The target is a DNA mismatch repair protein MutS-like N-terminal domain-containing protein from Rotaria sp. Silwood1, possibly represented here by a single domain. The site of interest spans a helix and the neighbouring strands and loops.

Target sequence: MNIDDEEILNESTNILKNDITSTVDTDFYLAYKKLPNKTAVTIRLFERNDYYTCHGDDALFIARELLHSTNALKYWKTSDGNKPLETIYVSNKQFENILRKLLLIKQYRVEIWKKTQKLSNDWTLAYHVSSIESS

Starting binder, an 88-residue minibinder: MPKLSVSEHKKAIEELIDDHPGNKSVGRAVVRVIVELVRLYKKEKLSEEDKKDLKELLDKGMAVAKKQGNDKGLKELKEALKELKEAQ

Here is the predicted structure of the unmutated complex.
Amino acid sequence: MNIDDEEILNESTNILKNDITSTVDTDFYLAYKKLPNKTAVTIRLFERNDYYTCHGDDALFIARELLHSTNALKYWKTSDGNKPLETIYVSNKQFENILRKLLLIKQYRVEIWKKTQKLSNDWTLAYHVSSIESS
Amino acid sequence: MPKLSVSEHKKAIEELIDDHPGNKSVGRAVVRVIVELVRLYKKEKLSEEDKKDLKELLDKGMAVAKKQGNDKGLKELKEALKELKEAQ
Repeated sequence: MNIDDEEILNESTNILKNDITSTVDTDFYLAYKKLPNKTAVTIRLFERNDYYTCHGDDALFIARELLHSTNALKYWKTSDGNKPLETIYVSNKQFENILRKLLLIKQYRVEIWKKTQKLSNDWTLAYHVSSIESS
Repeated sequence: MPKLSVSEHKKAIEELIDDHPGNKSVGRAVVRVIVELVRLYKKEKLSEEDKKDLKELLDKGMAVAKKQGNDKGLKELKEALKELKEAQ
């Protein structure tokens, strides 16, 4: 048995266990899974009351490529037994900087999604900024 | 260089403004992006269409900044407009 293998497993388990902060809202999760396919160079932000969230591979990208740290990553427990949903909370101040980096430096497509009404289960695309190419 | 054209930036920024009228975080981000975009492109040899597009973006950014009381942003946009005209 290799000590490195045990340490890697324990570290991975500790990260997941320590970073799971809540259960994903069922209505959001259903809507999130139904979102249309997008290119790998598209980042989706979800507008909340006074902040934004980003999820999945987009959250991993932001953490790794824009924030250069995984400390901002949180994980929402899913009700369907799938892996926890990667999540970053984005303040309004961070939103300005992230939007600038995505549009000017990375030249990514950015999508902002919001609920149609406060009590609605529906999310709609509020805007997008695109690159010329999809991949 | 694999950059978006001025026209593509303009379209994206205008859609963001038009779809989020009054959103302060979007408005502040857009103003900053417009200022930086102009300062990036003023160094280039611009077509007349590109100059027109940048001026229209600056005008729209100034309207957003004025409506939201963003005095610092408004001053920066006015400075960027002057810089664009001088670099022509």

All structures and binding effects described here are computed, and none has been measured. Each step edits the parent sequence, the best binder up to that point, and is compared with it.

Step 1 makes V33I and E36V in the binder's second helix. The starting design has no reliable pose, so neither old residue has assignable contacts. When these edits are applied, the predicted association with the target weakens. The variant, with more hydrophobic surface and one acid fewer, also lacks a reliable pose and is dropped.

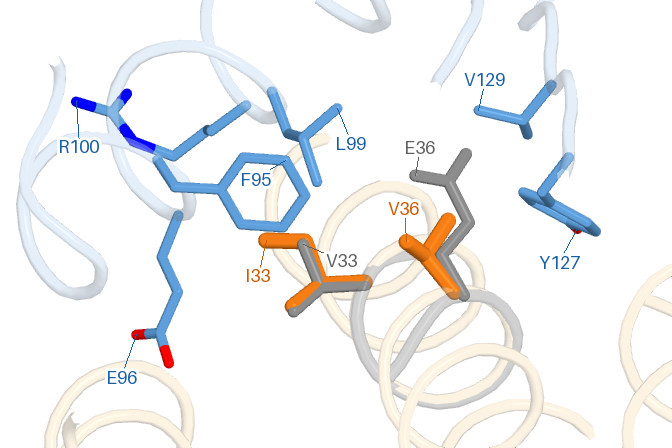
V33I and E36V near target F95, E96, L99 and R100, with the old binder overlaid on the new pose (old side chains gray, new ones orange, target residues blue). Only one of the repeated predictions is pictured each time, with dashes for its possible hydrogen bonds; the text goes by what most predictions agree on, which may be fewer bonds.

Step 2 combines L4M, in the N-terminal loop, with A29N, in the second helix, again with no known partners. The pair is predicted to reduce affinity. The binder still cannot be placed, so no contact explains the decline.

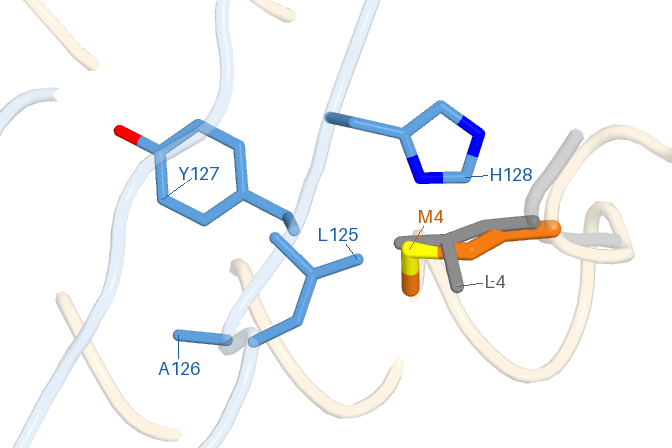
L4M near target L125 to H128, with the old binder overlaid on the new pose.

Step 3 pairs P2L, in the same loop, with D19E, in the first helix of the still unplaced binder. The computed verdict is detrimental. Replacing the proline and lengthening the acid yields no defined interface.

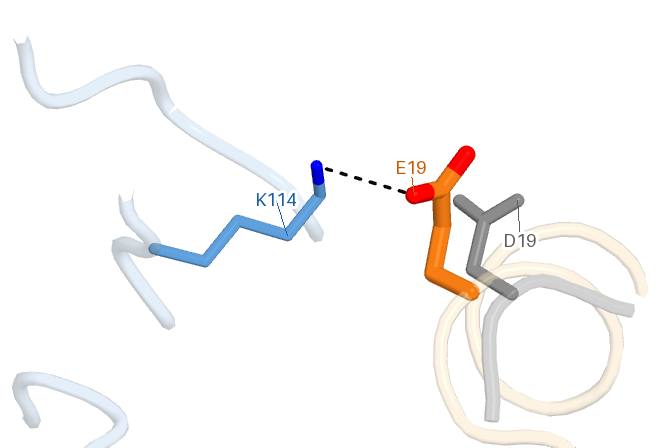
D19E near target K114, with the old binder overlaid on the new pose.

Step 4 is V26T, at a second-helix valine with no established contacts. So edited, the binder is expected to bind less strongly. Threonine swaps a methyl for a hydroxyl, but without a dependable pose the cause remains open.

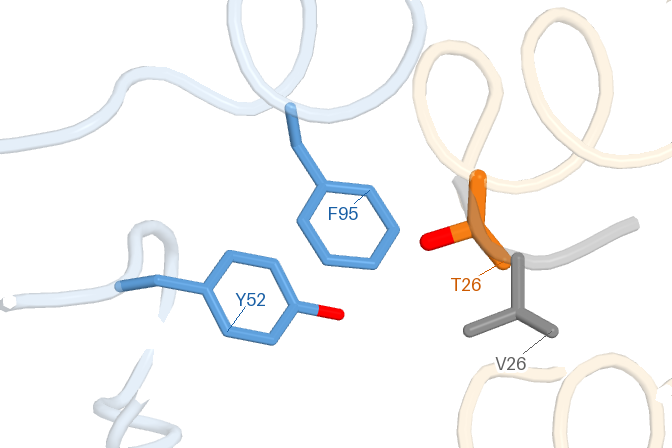
V26T with target Y52 and F95.

Step 5 changes two second-helix neighbours of unknown contacts, R32E and V33F. Judged against the parent sequence, the modelled hold is looser. The charge reversal and aromatic ring leave the pose uncertain, and the starting design remains the parent.

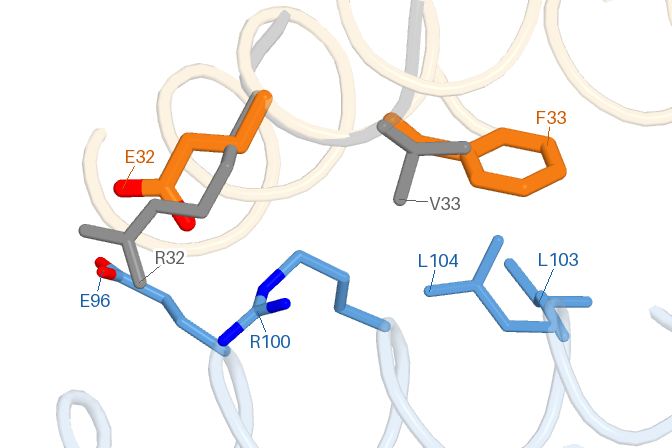
R32E and V33F with target E96, R100, L103 and L104.

Step 6 makes D19N and H20N, where the first helix runs into a loop and no partners are yet defined. These edits are predicted to make the binder bind better, and both are carried forward. A credible pose appears, with N19 grazing target H128 and N20 resting against target I112. Small neutral amides may fit this edge better than an acid and a ring, though the two effects cannot be separated.

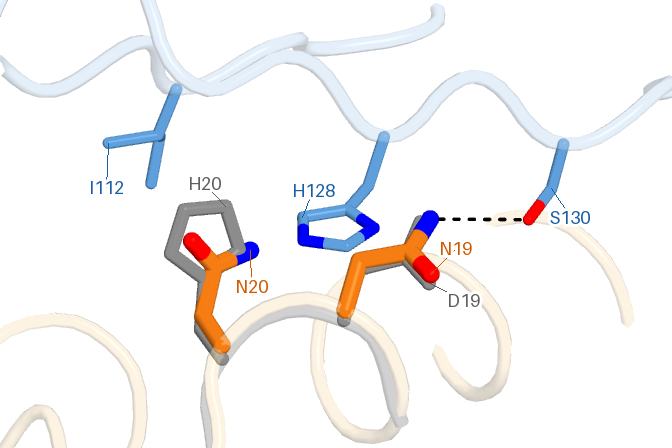
D19N and H20N with target I112, H128 and S130, the old binder overlaid on the new pose.

Step 7 is V33I alone. V33 now sits against R100, L103 and L104 on the target helix. When the edit is applied, modelled contact should weaken. The pose becomes unreliable, suggesting that this closely packed spot has little room for even one extra carbon.

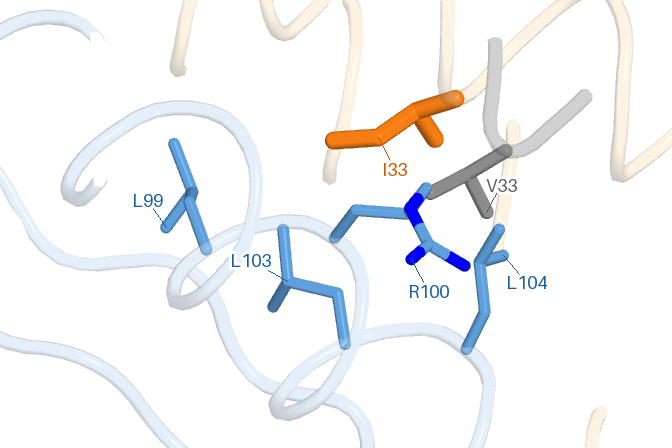
V33I with target L99, R100, L103 and L104.

Step 8, N20K, replaces the loop asparagine that lies on target I112. In the computed complex, this change sharply reduces affinity. No dependable pose survives. Lysine may be too long here, and its charge may be unwelcome near target K114.

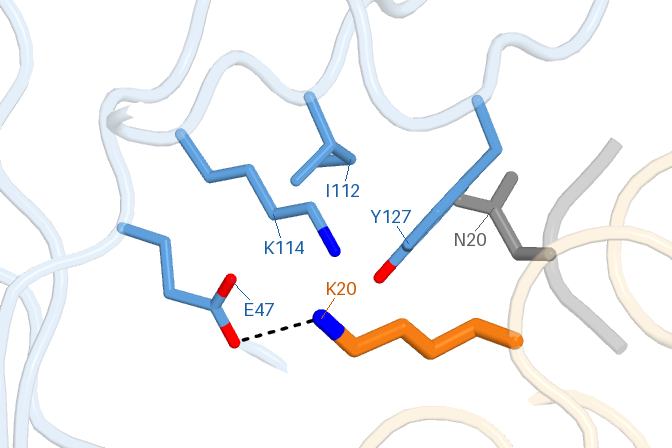
N20K with target E47, I112, K114 and Y127.

Step 9 combines R32S with V33I. R32 lies close to the like-charged target R100, and V33 contacts target R100, L103 and L104. The predicted verdict is detrimental, and the pose again dissolves. Any relief of charge repulsion fails to offset V33I, which is unfavorable by itself.

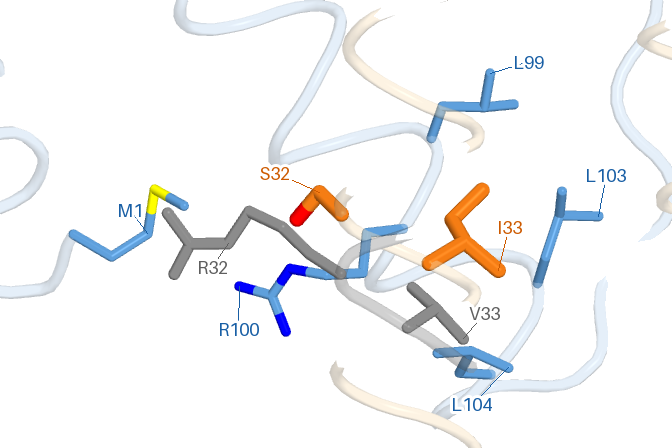
R32S and V33I with target L99, R100, L103 and L104.

Step 10 combines L16Y with V33I. L16, in the first helix, nestles against target L99 and I112, while V33 meets the target helix as before. The edited binder is expected to bind less strongly. Its placement is uncertain. Tyrosine may crowd the leucine's hydrophobic niche, but V33I could suffice to explain the loss.

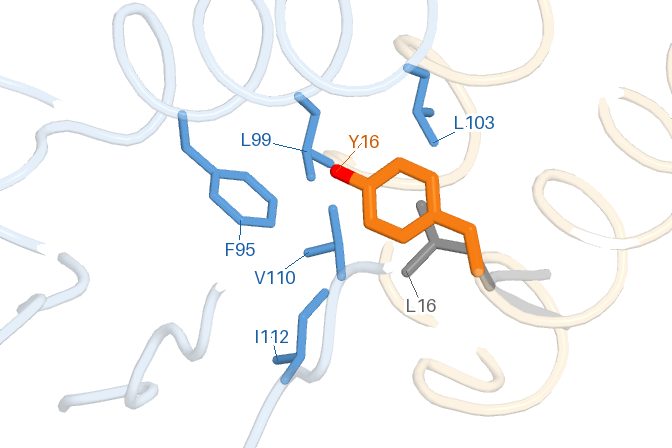
L16Y with target L99, L103, V110 and I112, the variant overlaid on the earlier pose.

Step 11 makes H9Q in the first helix and L40M in the second. H9 leans on target Q107, and L40 has no persistent partner. Against the parent sequence, the predicted hold is much firmer, and both edits are kept. Q9 retains the packing and adds a hydrogen bond to Q107, which M40 also brushes. Elsewhere, binder P21 gains contact with target Y127. A flexible amide plausibly pairs well with the target's glutamine, although this step cannot apportion credit.

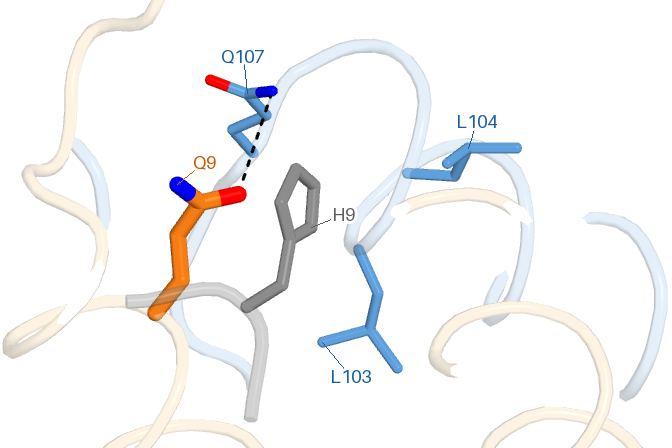
H9Q and L40M with target L103, L104 and Q107.

Step 12 introduces L16F and N23Y. L16 contacts target L99, L103, V110 and I112, and the loop residue N23 hydrogen-bonds to target Y52. The edits make predicted binding far worse, leaving no trustworthy pose. Either ring could be responsible, one by overfilling an aliphatic patch and the other by displacing a short polar link.

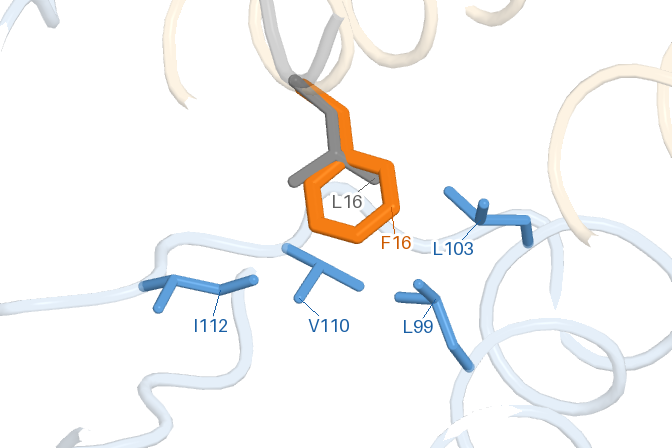
L16F with target L99, L103, V110 and I112, the variant overlaid on the earlier pose.

Step 13 pairs P2E with D18N. P2 only skims target Q107, and D18, in the first helix, has no lasting target contact. With these edits, modelled binding should weaken greatly. The pose is lost, an effect that such sparse contacts do not explain.

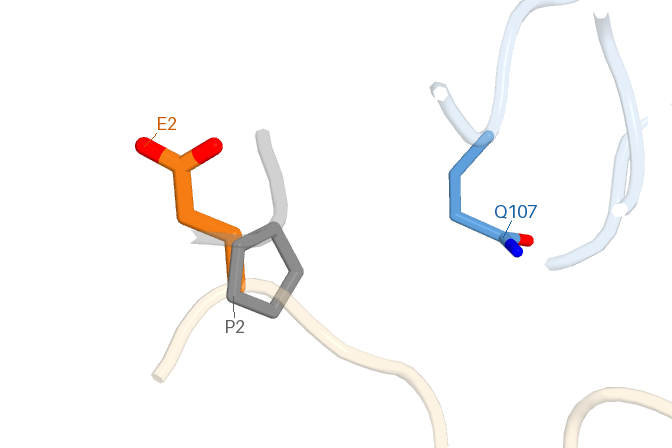
P2E with target Q107.

Step 14 is A12N, at a first-helix alanine that touches R109 on a target strand. The change is predicted to enhance affinity, and the variant becomes the parent sequence. N12 touches the same arginine. A larger polar side chain may complement it better, but no new contact accounts for the gain.

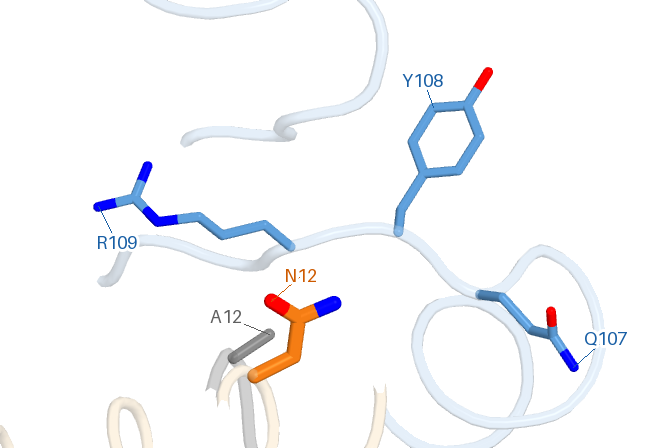
A12N with target Q107, Y108 and R109.

Step 15 is L4F. L4 packs against target Q107 and forms a backbone hydrogen bond with it. The computed verdict is strongly detrimental. F4 preserves both interactions, yet binder L16, P21 and R32 lose their contacts with target V110, Y127 and R100, respectively. The ring may disturb how the whole binder seats.

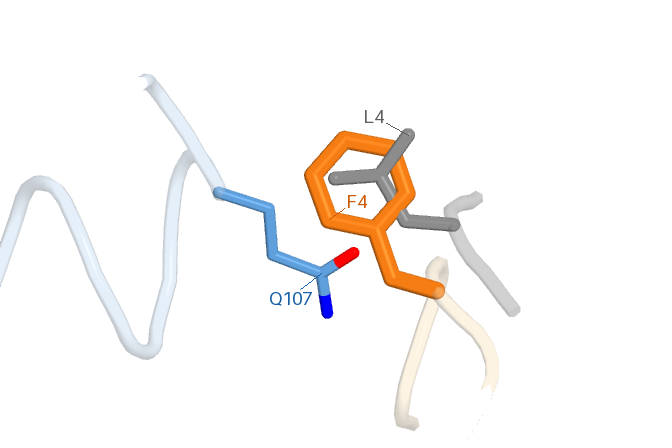
L4F with target Q107.

Step 16, Q9H, restores the original histidine. In the current parent, Q9 packs against target Q107 without a persistent hydrogen bond. The edited binder is expected to bind less strongly. H9 still meets Q107, but the hydrogen bonds from binder N19 and N20 to target K114 disappear, as does the contact of binder P21 with target Y127. This isolated reversal supports a contribution from glutamine, perhaps through the angle at which the first helix lies.

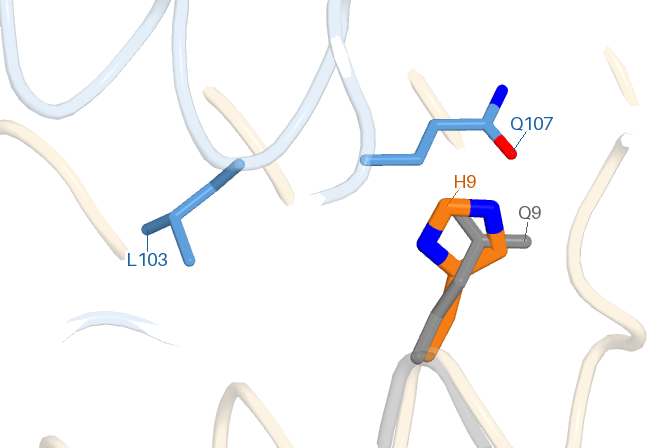
Q9H with target L103 and Q107.

Step 17 is L16Q, at the leucine now resting on target L103, V110 and I112. Relative to the parent sequence, the modelled hold is far looser. The pose shifts, with Q16 touching target L103, V129 and S130 and hydrogen-bonding to the S130 backbone. Binder N20 gains a hydrogen bond to the target H128 backbone, and binder N23 and V26 reach target Y127. However, binder L4 loses its backbone bond to target Q107, and binder N12 and E15 lose their packing and salt bridge with target R109. The amide probably cannot replace leucine as a hydrophobic anchor.

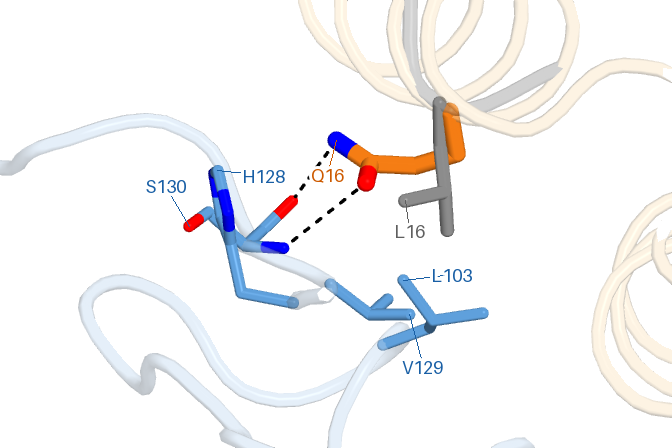
L16Q with target L103, H128, V129 and S130, the old binder overlaid on the new pose.

Step 18 combines D18S with V33N. D18 has no stable partner on the target, while V33 lies against target R100 and L103. The edits make predicted binding much worse, and no reliable pose remains. Asparagine is likely a poor match for this greasy spot, though D18S may also contribute.

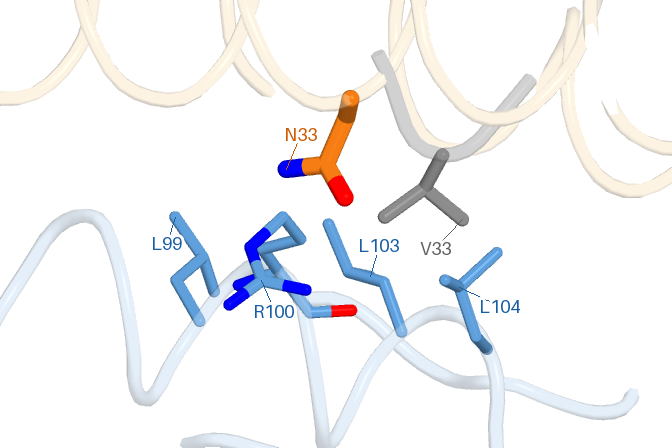
V33N with target L99, R100, L103 and L104.

The best design overall comes from step 14 and carries H9Q, A12N, D19N, H20N and L40M. It has a confidently modelled interface and is predicted to bind far better than the start.

Final binder sequence: MPKLSVSEQKKNIEELIDNNPGNKSVGRAVVRVIVELVRMYKKEKLSEEDKKDLKELLDKGMAVAKKQGNDKGLKELKEALKELKEAQ

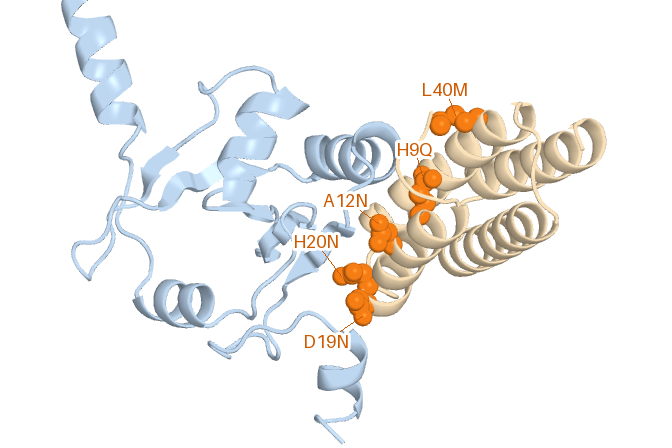
The final complex, with the target pale blue, the binder pale orange and side chains that differ from the start as orange spheres.

For this target, the predictions favor a compact aliphatic core. Binder L16 covers target L103, V110 and I112, and binder V33 fits against target R100 and L103. Along the target helix, binder V26 meets F95, A29 meets L99, and L37 and M40 meet L104.

Around that core, the predictions favor neutral amides: binder Q9 beside target Q107, N12 against R109, N19 and N20 hydrogen-bonded to K114, and N23 bonded to Y52. The backbone of binder K3 and L4 also engages target Q107. Binder E15, R28 and E36 form salt bridges with target R109, E96 and R100, respectively, although none is tested alone.

The clearest edits to avoid are extra bulk at binder position 33, a polar residue at 16, lysine at 20, phenylalanine at 4 and histidine at 9. Aromatic residues at 16 and 23 also fare poorly in the predictions, but appear only alongside other edits.